# Fitting an antibody to the strands and loops of anti-sigma F factor

How does an antibody hold a surface where charges sit beside aromatic rings and greasy side chains? This site on bacterial anti-sigma F factor mixes all three across its strands and loops. Covering nonpolar surface generally pays, but covering a polar group costs it contact with water, so a binder has to balance the two.

The target sequence is: MNQVEIRFSALLSNEAFARTAIAAFCAQLNPSMEELVEIKTLVSEAVSNAIIHGYKMDGSRDVYVNANITNKMVEIVVQDYGVGIEDIELAMQPNFSSLKNKEHSGMGFTIMQTLADDLQIRSVYGLGTKVIIKKKLMPVELEEVM

The starting antibody Fv is: VH: QVQLQESGPGLVKPSETLSLTCTVSGFSVGSYNQHWVRQAPGKGLEWLGVITNKGITSYNTPFTSRLTISVDTSKNQFSLKLSSVTAADTAVYYCARSDDRFFDHWGQGTLVTVSS VL: EIVLTQSPDFQSVTPKEKVTITCRASQSVFDILHWYQQKPDQSPKLLIKHATTLESGIPSRFSGSGSGTDFTLTINSLEAEDAATYYCQQSDVPPWTFGQGTKLEIK

Structure prediction before any mutation:
Amino acid sequence: MNQVEIRFSALLSNEAFARTAIAAFCAQLNPSMEELVEIKTLVSEAVSNAIIHGYKMDGSRDVYVNANITNKMVEIVVQDYGVGIEDIELAMQPNFSSLKNKEHSGMGFTIMQTLADDLQIRSVYGLGTKVIIKKKLMPVELEEVM
Amino acid sequence: QVQLQESGPGLVKPSETLSLTCTVSGFSVGSYNQHWVRQAPGKGLEWLGVITNKGITSYNTPFTSRLTISVDTSKNQFSLKLSSVTAADTAVYYCARSDDRFFDHWGQGTLVTVSS
Amino acid sequence: EIVLTQSPDFQSVTPKEKVTITCRASQSVFDILHWYQQKPDQSPKLLIKHATTLESGIPSRFSGSGSGTDFTLTINSLEAEDAATYYCQQSDVPPWTFGQGTKLEIK
């Protein structure tokens, strides 16, 4: 099993570090440029949620990220021990169609659901949030030669 | 200075409701996360659940249908009710508070026996 | 649910020996893993928090190491008063779980 764990202060400057580090780790699978951008976006959204919503920008707190590779599947876990999410189902609802042209200030779960093959959120309000992202890289579609 | 103390009946009949109260002193019950943990005779520790400082409960999976944890801030107490008890619920019950992510203070524990 | 498996279940040890107790998590809990000591008829007592940080008032012969899934509690130069049952506990996101315990006895 190939994995990496990183821990860093809940500072927005560390978001760029986190997404770059995880993307570099995933680059071992030779993903497409689009897949790398998607991975960076997923990590950026999850880490921003931990810093901004979980910890309320309290830079004395730590964000934890684990990524592991099994075959062509990458699993990325982002964990904070901050305030948690009061209503996970509400937080995961897509924005209203009439609001999609406005700046989305929510937790970015709609974007993450779109980009991930599987997304799980585990949270208890007051105890923190775990975001679990699964993404398959380099799906092989064989074109038969007759 | 920080103290937690369990109280309640030591004997409960099968199918009835086990009811315990934890009285805390040296801190406000509403300022920390409050937990119940139990230990069957000769067995290990089992986390039952929590009521967070936001008033939200989370219960261990086997107990979701039978367990209620509540807080009374005016009395500086929190409580446990476990319905439909059986002999398997015989245990020492601890109240505990968490600071950060670990149990920094525990009550003395109270044995509850489920028997006819 | 995160299962914590301790090893060994039981160990009979001689004073002054080094004792190692392991705790394996079924999935990564980062360093959010804590160790408790419980003597007979007493409440558990926190020894180590966040895998490696010694709780105030705990003798320096106790130490913790590990992260992710594999954790170790070490007692350097065992004392007779260390005869107890030891538990690891994870507090990632609920449900919080304990290991099954490791009982140490003095020969």

All structures and effects on binding here are a prediction model's presumably reasonable guesses, not measurements. Numbering runs sequentially along each chain, with antibody residues labelled heavy or light. Each variant is made from, and compared with, the best design so far, called the reference.

1. Light D31→L is predicted to be harmful. The aspartate, in CDR-L1, forms a salt bridge with target R7 and both hydrogen-bonds to and rests against target Y64. Leucine can make neither polar interaction, but the variant has no reliable modelled pose, so the cause is uncertain. The starting design remains the reference.

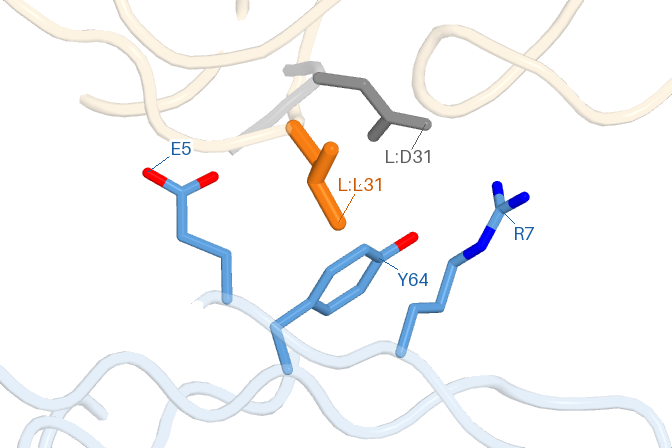
Light D31→L is shown with the old side chain in gray, the new one in orange, and target E5, R7 and Y64 in blue. The close-ups each come from a single predicted structure, whose polar contacts are dashed; a bond that most other predictions lack is treated as absent in the text.

2. Light I32→M is predicted to bind much more tightly. Both side chains lie against target Y64 and Y81, so this CDR-L1 position gains no new partner. Flexible, unbranched methionine may simply fit the rings better. This variant becomes the reference.

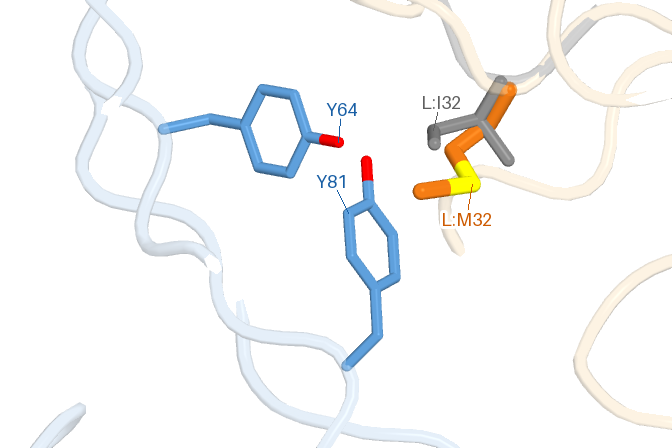
Light I32→M is shown with target Y64 and Y81.

3. Heavy N53→Y with heavy R101→Q is strongly favored by the calculation. In CDR-H2, tyrosine lies against target G126, where asparagine has no steady contact. In CDR-H3, glutamine keeps arginine's contact with target Y81 but gives up its packing and backbone hydrogen bond with target L127. Heavy N33 also gains a hydrogen bond to the target G126 backbone, and heavy T52 settles against target Y125 and G126. A closer fit around this loop may explain the gain, though neither change can be credited alone. Both carry forward.

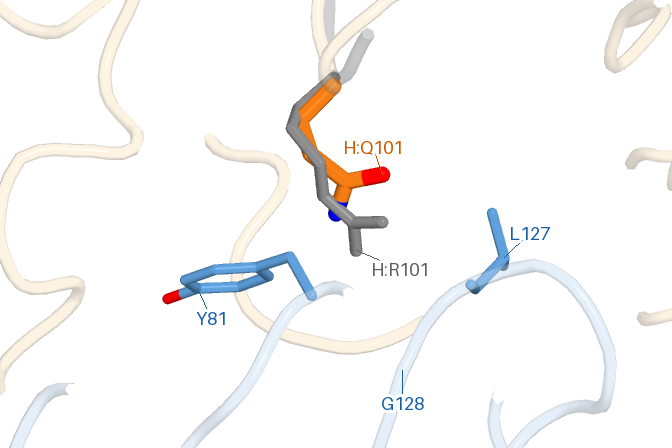
Heavy R101→Q is shown with target Y81, L127 and G128.

4. Heavy I56→G is predicted to be helpful. Isoleucine leans on target Y125, whereas glycine hardly reaches it, and nearby heavy K54 picks up a contact with target G126. Removing the side chain may give CDR-H2 the room or flexibility to sit better against the target loop. The glycine joins the reference.

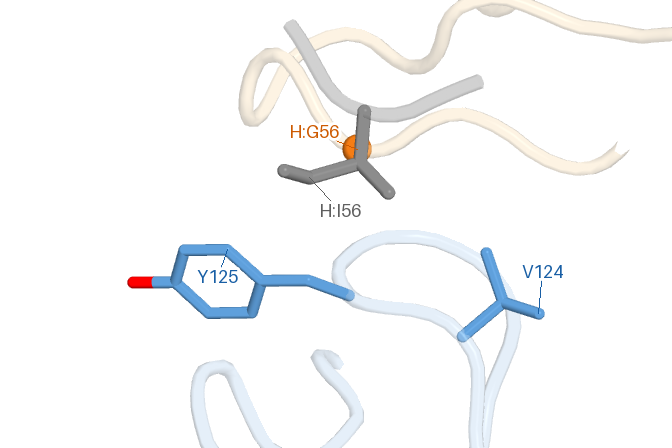
Heavy I56→G is shown with target V124 and Y125.

5. With light D31→W, predicted binding is essentially unchanged. The salt bridge and hydrogen bond go, but tryptophan lies against target R7 and Y64, and light F30 gains contact with target V77. A broad ring may make up for the lost polar interactions in a way that leucine cannot. The reference keeps its aspartate.

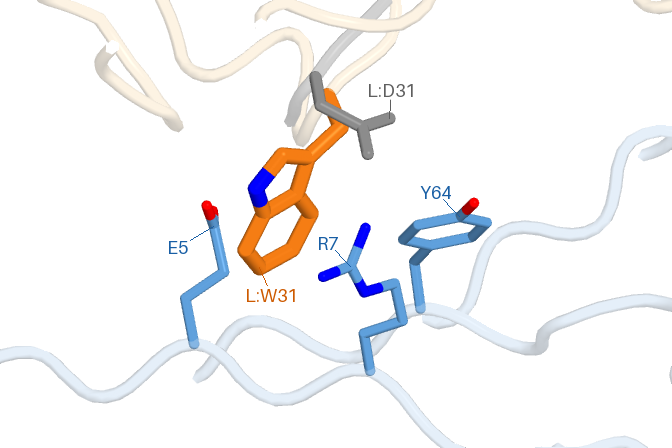
Light D31→W is shown with target E5, R7 and Y64.

6. Heavy Y53→P is predicted to be very harmful. Proline loses tyrosine's contact with target G126. Heavy N33 also loses its hydrogen bond there, and heavy K54 leaves target V83. Proline's constrained backbone may reshape CDR-H2, spreading the damage beyond one position. The tyrosine stays.

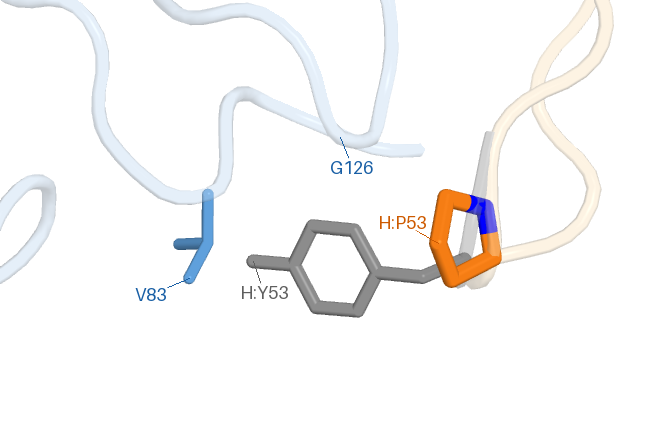
Heavy Y53→P is shown with target V83 and G126.

7. Light D31→Q with light D92→Y is predicted to bind far more weakly. Glutamine only grazes target R7. In CDR-L3, tyrosine trades a salt bridge to target K130 and a hydrogen bond to target Y81 for a bond from its own backbone to that lysine. Heavy N33 loses its bond to target G126, and light F30 leaves target Q79. Removing both charge pairs is a plausible cause, but their shares are unknown. Neither change is kept.

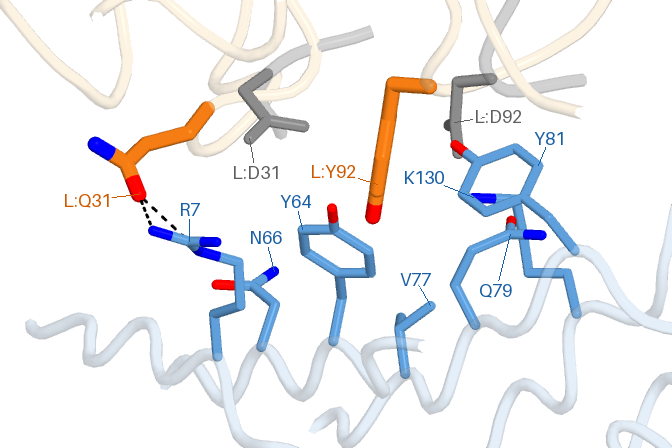
Light D92→Y and D31→Q are shown with target R7, Y64, N66, V77, Q79, Y81 and K130.

8. Heavy G56→L is strongly disfavored by the calculation. Glycine only brushes target Y125, and the leucine variant gives no dependable pose to compare. Crowding is possible, but the equally large isoleucine fits here in earlier designs, so shape presumably matters too. The glycine remains.

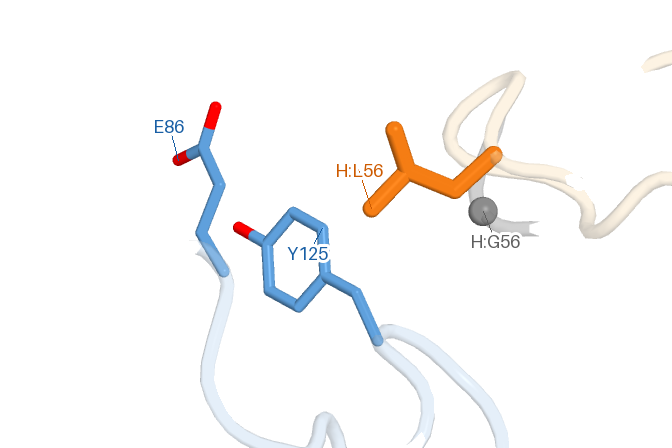
Heavy G56→L is shown with target E86 and Y125.

9. Heavy D99→E is predicted to be harmless, with no clear gain. Neither side chain makes lasting contact with the target from this CDR-H3 position, and the charge is preserved, which probably explains the indifference. The reference stands.

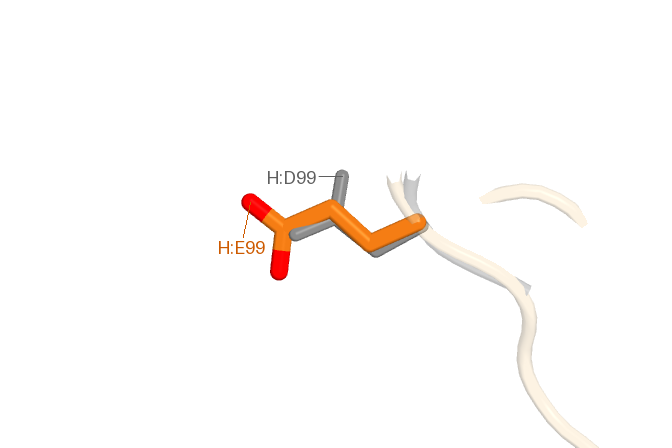
Heavy D99→E is shown with no target residue close enough to draw.

10. With heavy T52→S and light D92→G, predicted binding is reduced. Serine keeps the hydrogen bond to the target Y125 backbone but no longer packs against that residue. Glycine gives up the polar links to target Y81 and K130. Other losses include the hydrogen bonds from heavy N33 to target G126 and from light D31 to target Y64. New packing on target V124 and L127 apparently fails to compensate. Either change could be responsible, and both are dropped.

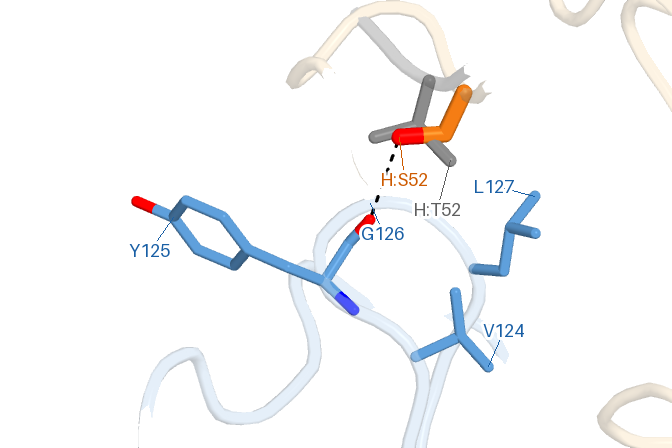
Heavy T52→S is shown with target V124, Y125, G126 and L127.

11. Light F30→K with light D31→N is predicted to be very harmful. Phenylalanine spreads across target E5, Y64, V65, N66 and Q79, of which lysine retains only Y64 and Q79. Asparagine still hydrogen-bonds to target Y64 but cannot form the salt bridge to target R7. The pose shifts, breaking polar links to target E5, G126 and K130. Less aromatic surface and a more positive CDR-L1 may together unseat the antibody. The reference is retained.

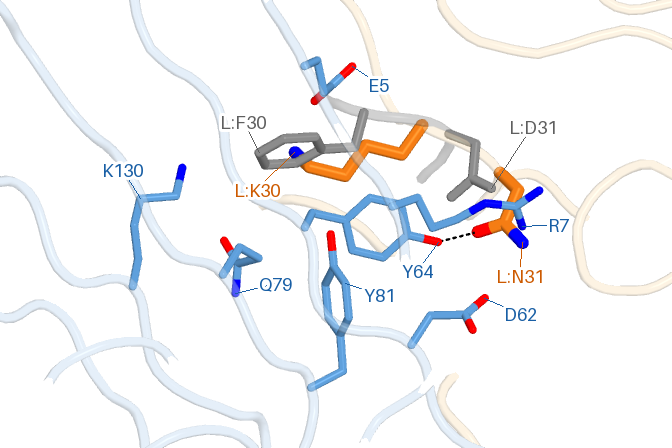
Light F30→K and D31→N are shown with target E5, R7, D62, Y64, Q79, Y81 and K130.

12. Heavy T52→A with light P94→E is predicted to bind much more weakly. Alanine lacks the hydroxyl that bonds to the target Y125 backbone, although heavy G56 gains a backbone bond there. Glutamate touches target L127, but the bond from proline's backbone to target R122 is gone, and heavy S58 leaves target V124. The lost bonds, or a charge beside nonpolar surface, could be to blame. Neither change carries forward.

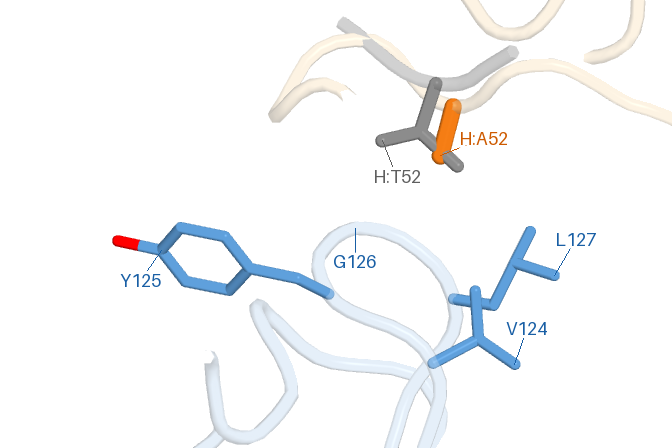
Heavy T52→A is shown with target V124, Y125, G126 and L127.

13. Heavy T52→F with heavy S58→I is strongly disfavored by the calculation. In the reference, these small residues sit close along target V124 to L127. Bulkier replacements may not fit, but without a trustworthy pose that remains a guess. Both are set aside.

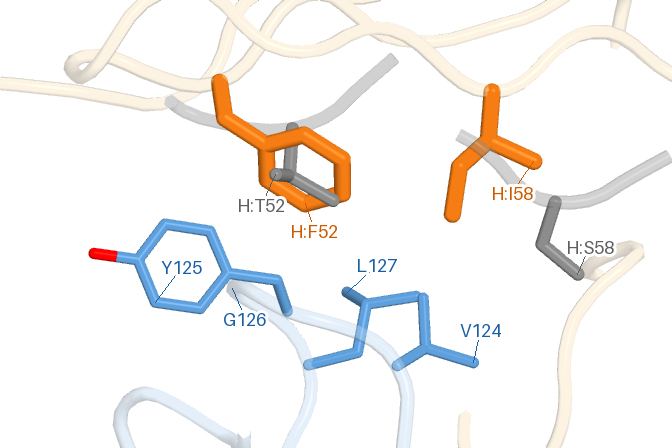
Heavy T52→F and S58→I are shown with target V124, Y125, G126 and L127.

14. Heavy T57→L with light S28→A leaves predicted binding about the same. Heavy position 57 only skims target V124 either way. Alanine loses serine's hydrogen bond to target E5, and light V93 leaves target K130, suggesting that these contacts contribute little. The reference stays as it is.

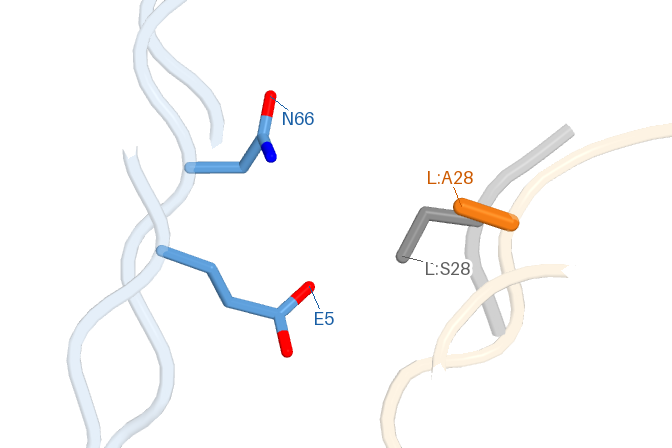
Light S28→A is shown with target E5 and N66.

The best design is variant 4, which combines light I32→M with heavy N53→Y, I56→G and R101→Q. It is predicted to bind much more tightly than the start, and its interface is modelled with confidence.

Its sequence is: VH: QVQLQESGPGLVKPSETLSLTCTVSGFSVGSYNQHWVRQAPGKGLEWLGVITYKGGTSYNTPFTSRLTISVDTSKNQFSLKLSSVTAADTAVYYCARSDDQFFDHWGQGTLVTVSS VL: EIVLTQSPDFQSVTPKEKVTITCRASQSVFDMLHWYQQKPDQSPKLLIKHATTLESGIPSRFSGSGSGTDFTLTINSLEAEDAATYYCQQSDVPPWTFGQGTKLEIK

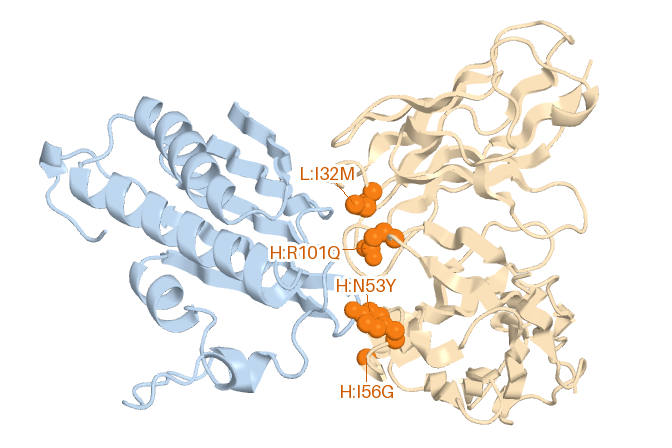
The final complex is shown with the target in pale blue, the antibody in pale orange, and side chains that differ from the start as orange spheres.

On the light chain, the predictions favor aromatic F30 across the target's strands, flexible M32 against target Y64 and Y81, and acidic D92 beside target K130. Light position 31 accepts either aspartate or tryptophan next to target R7.

On the heavy chain, they favor a close fit along target V124 to L127: small, hydroxyl-bearing T52 and S58, aromatic Y53, and glycine at 56, with heavy N33 bonding to the target backbone. Neutral heavy Q101 rests against target Y81. The preferences at light 30 and 92 and heavy 52, 58 and 101 are less certain, because they come only from paired changes.

The calculations argue against proline at heavy 53, leucine at heavy 56 or light 31, added bulk at heavy 52 and 58 together, and combinations that strip away the light chain's salt bridges or aromatic cover.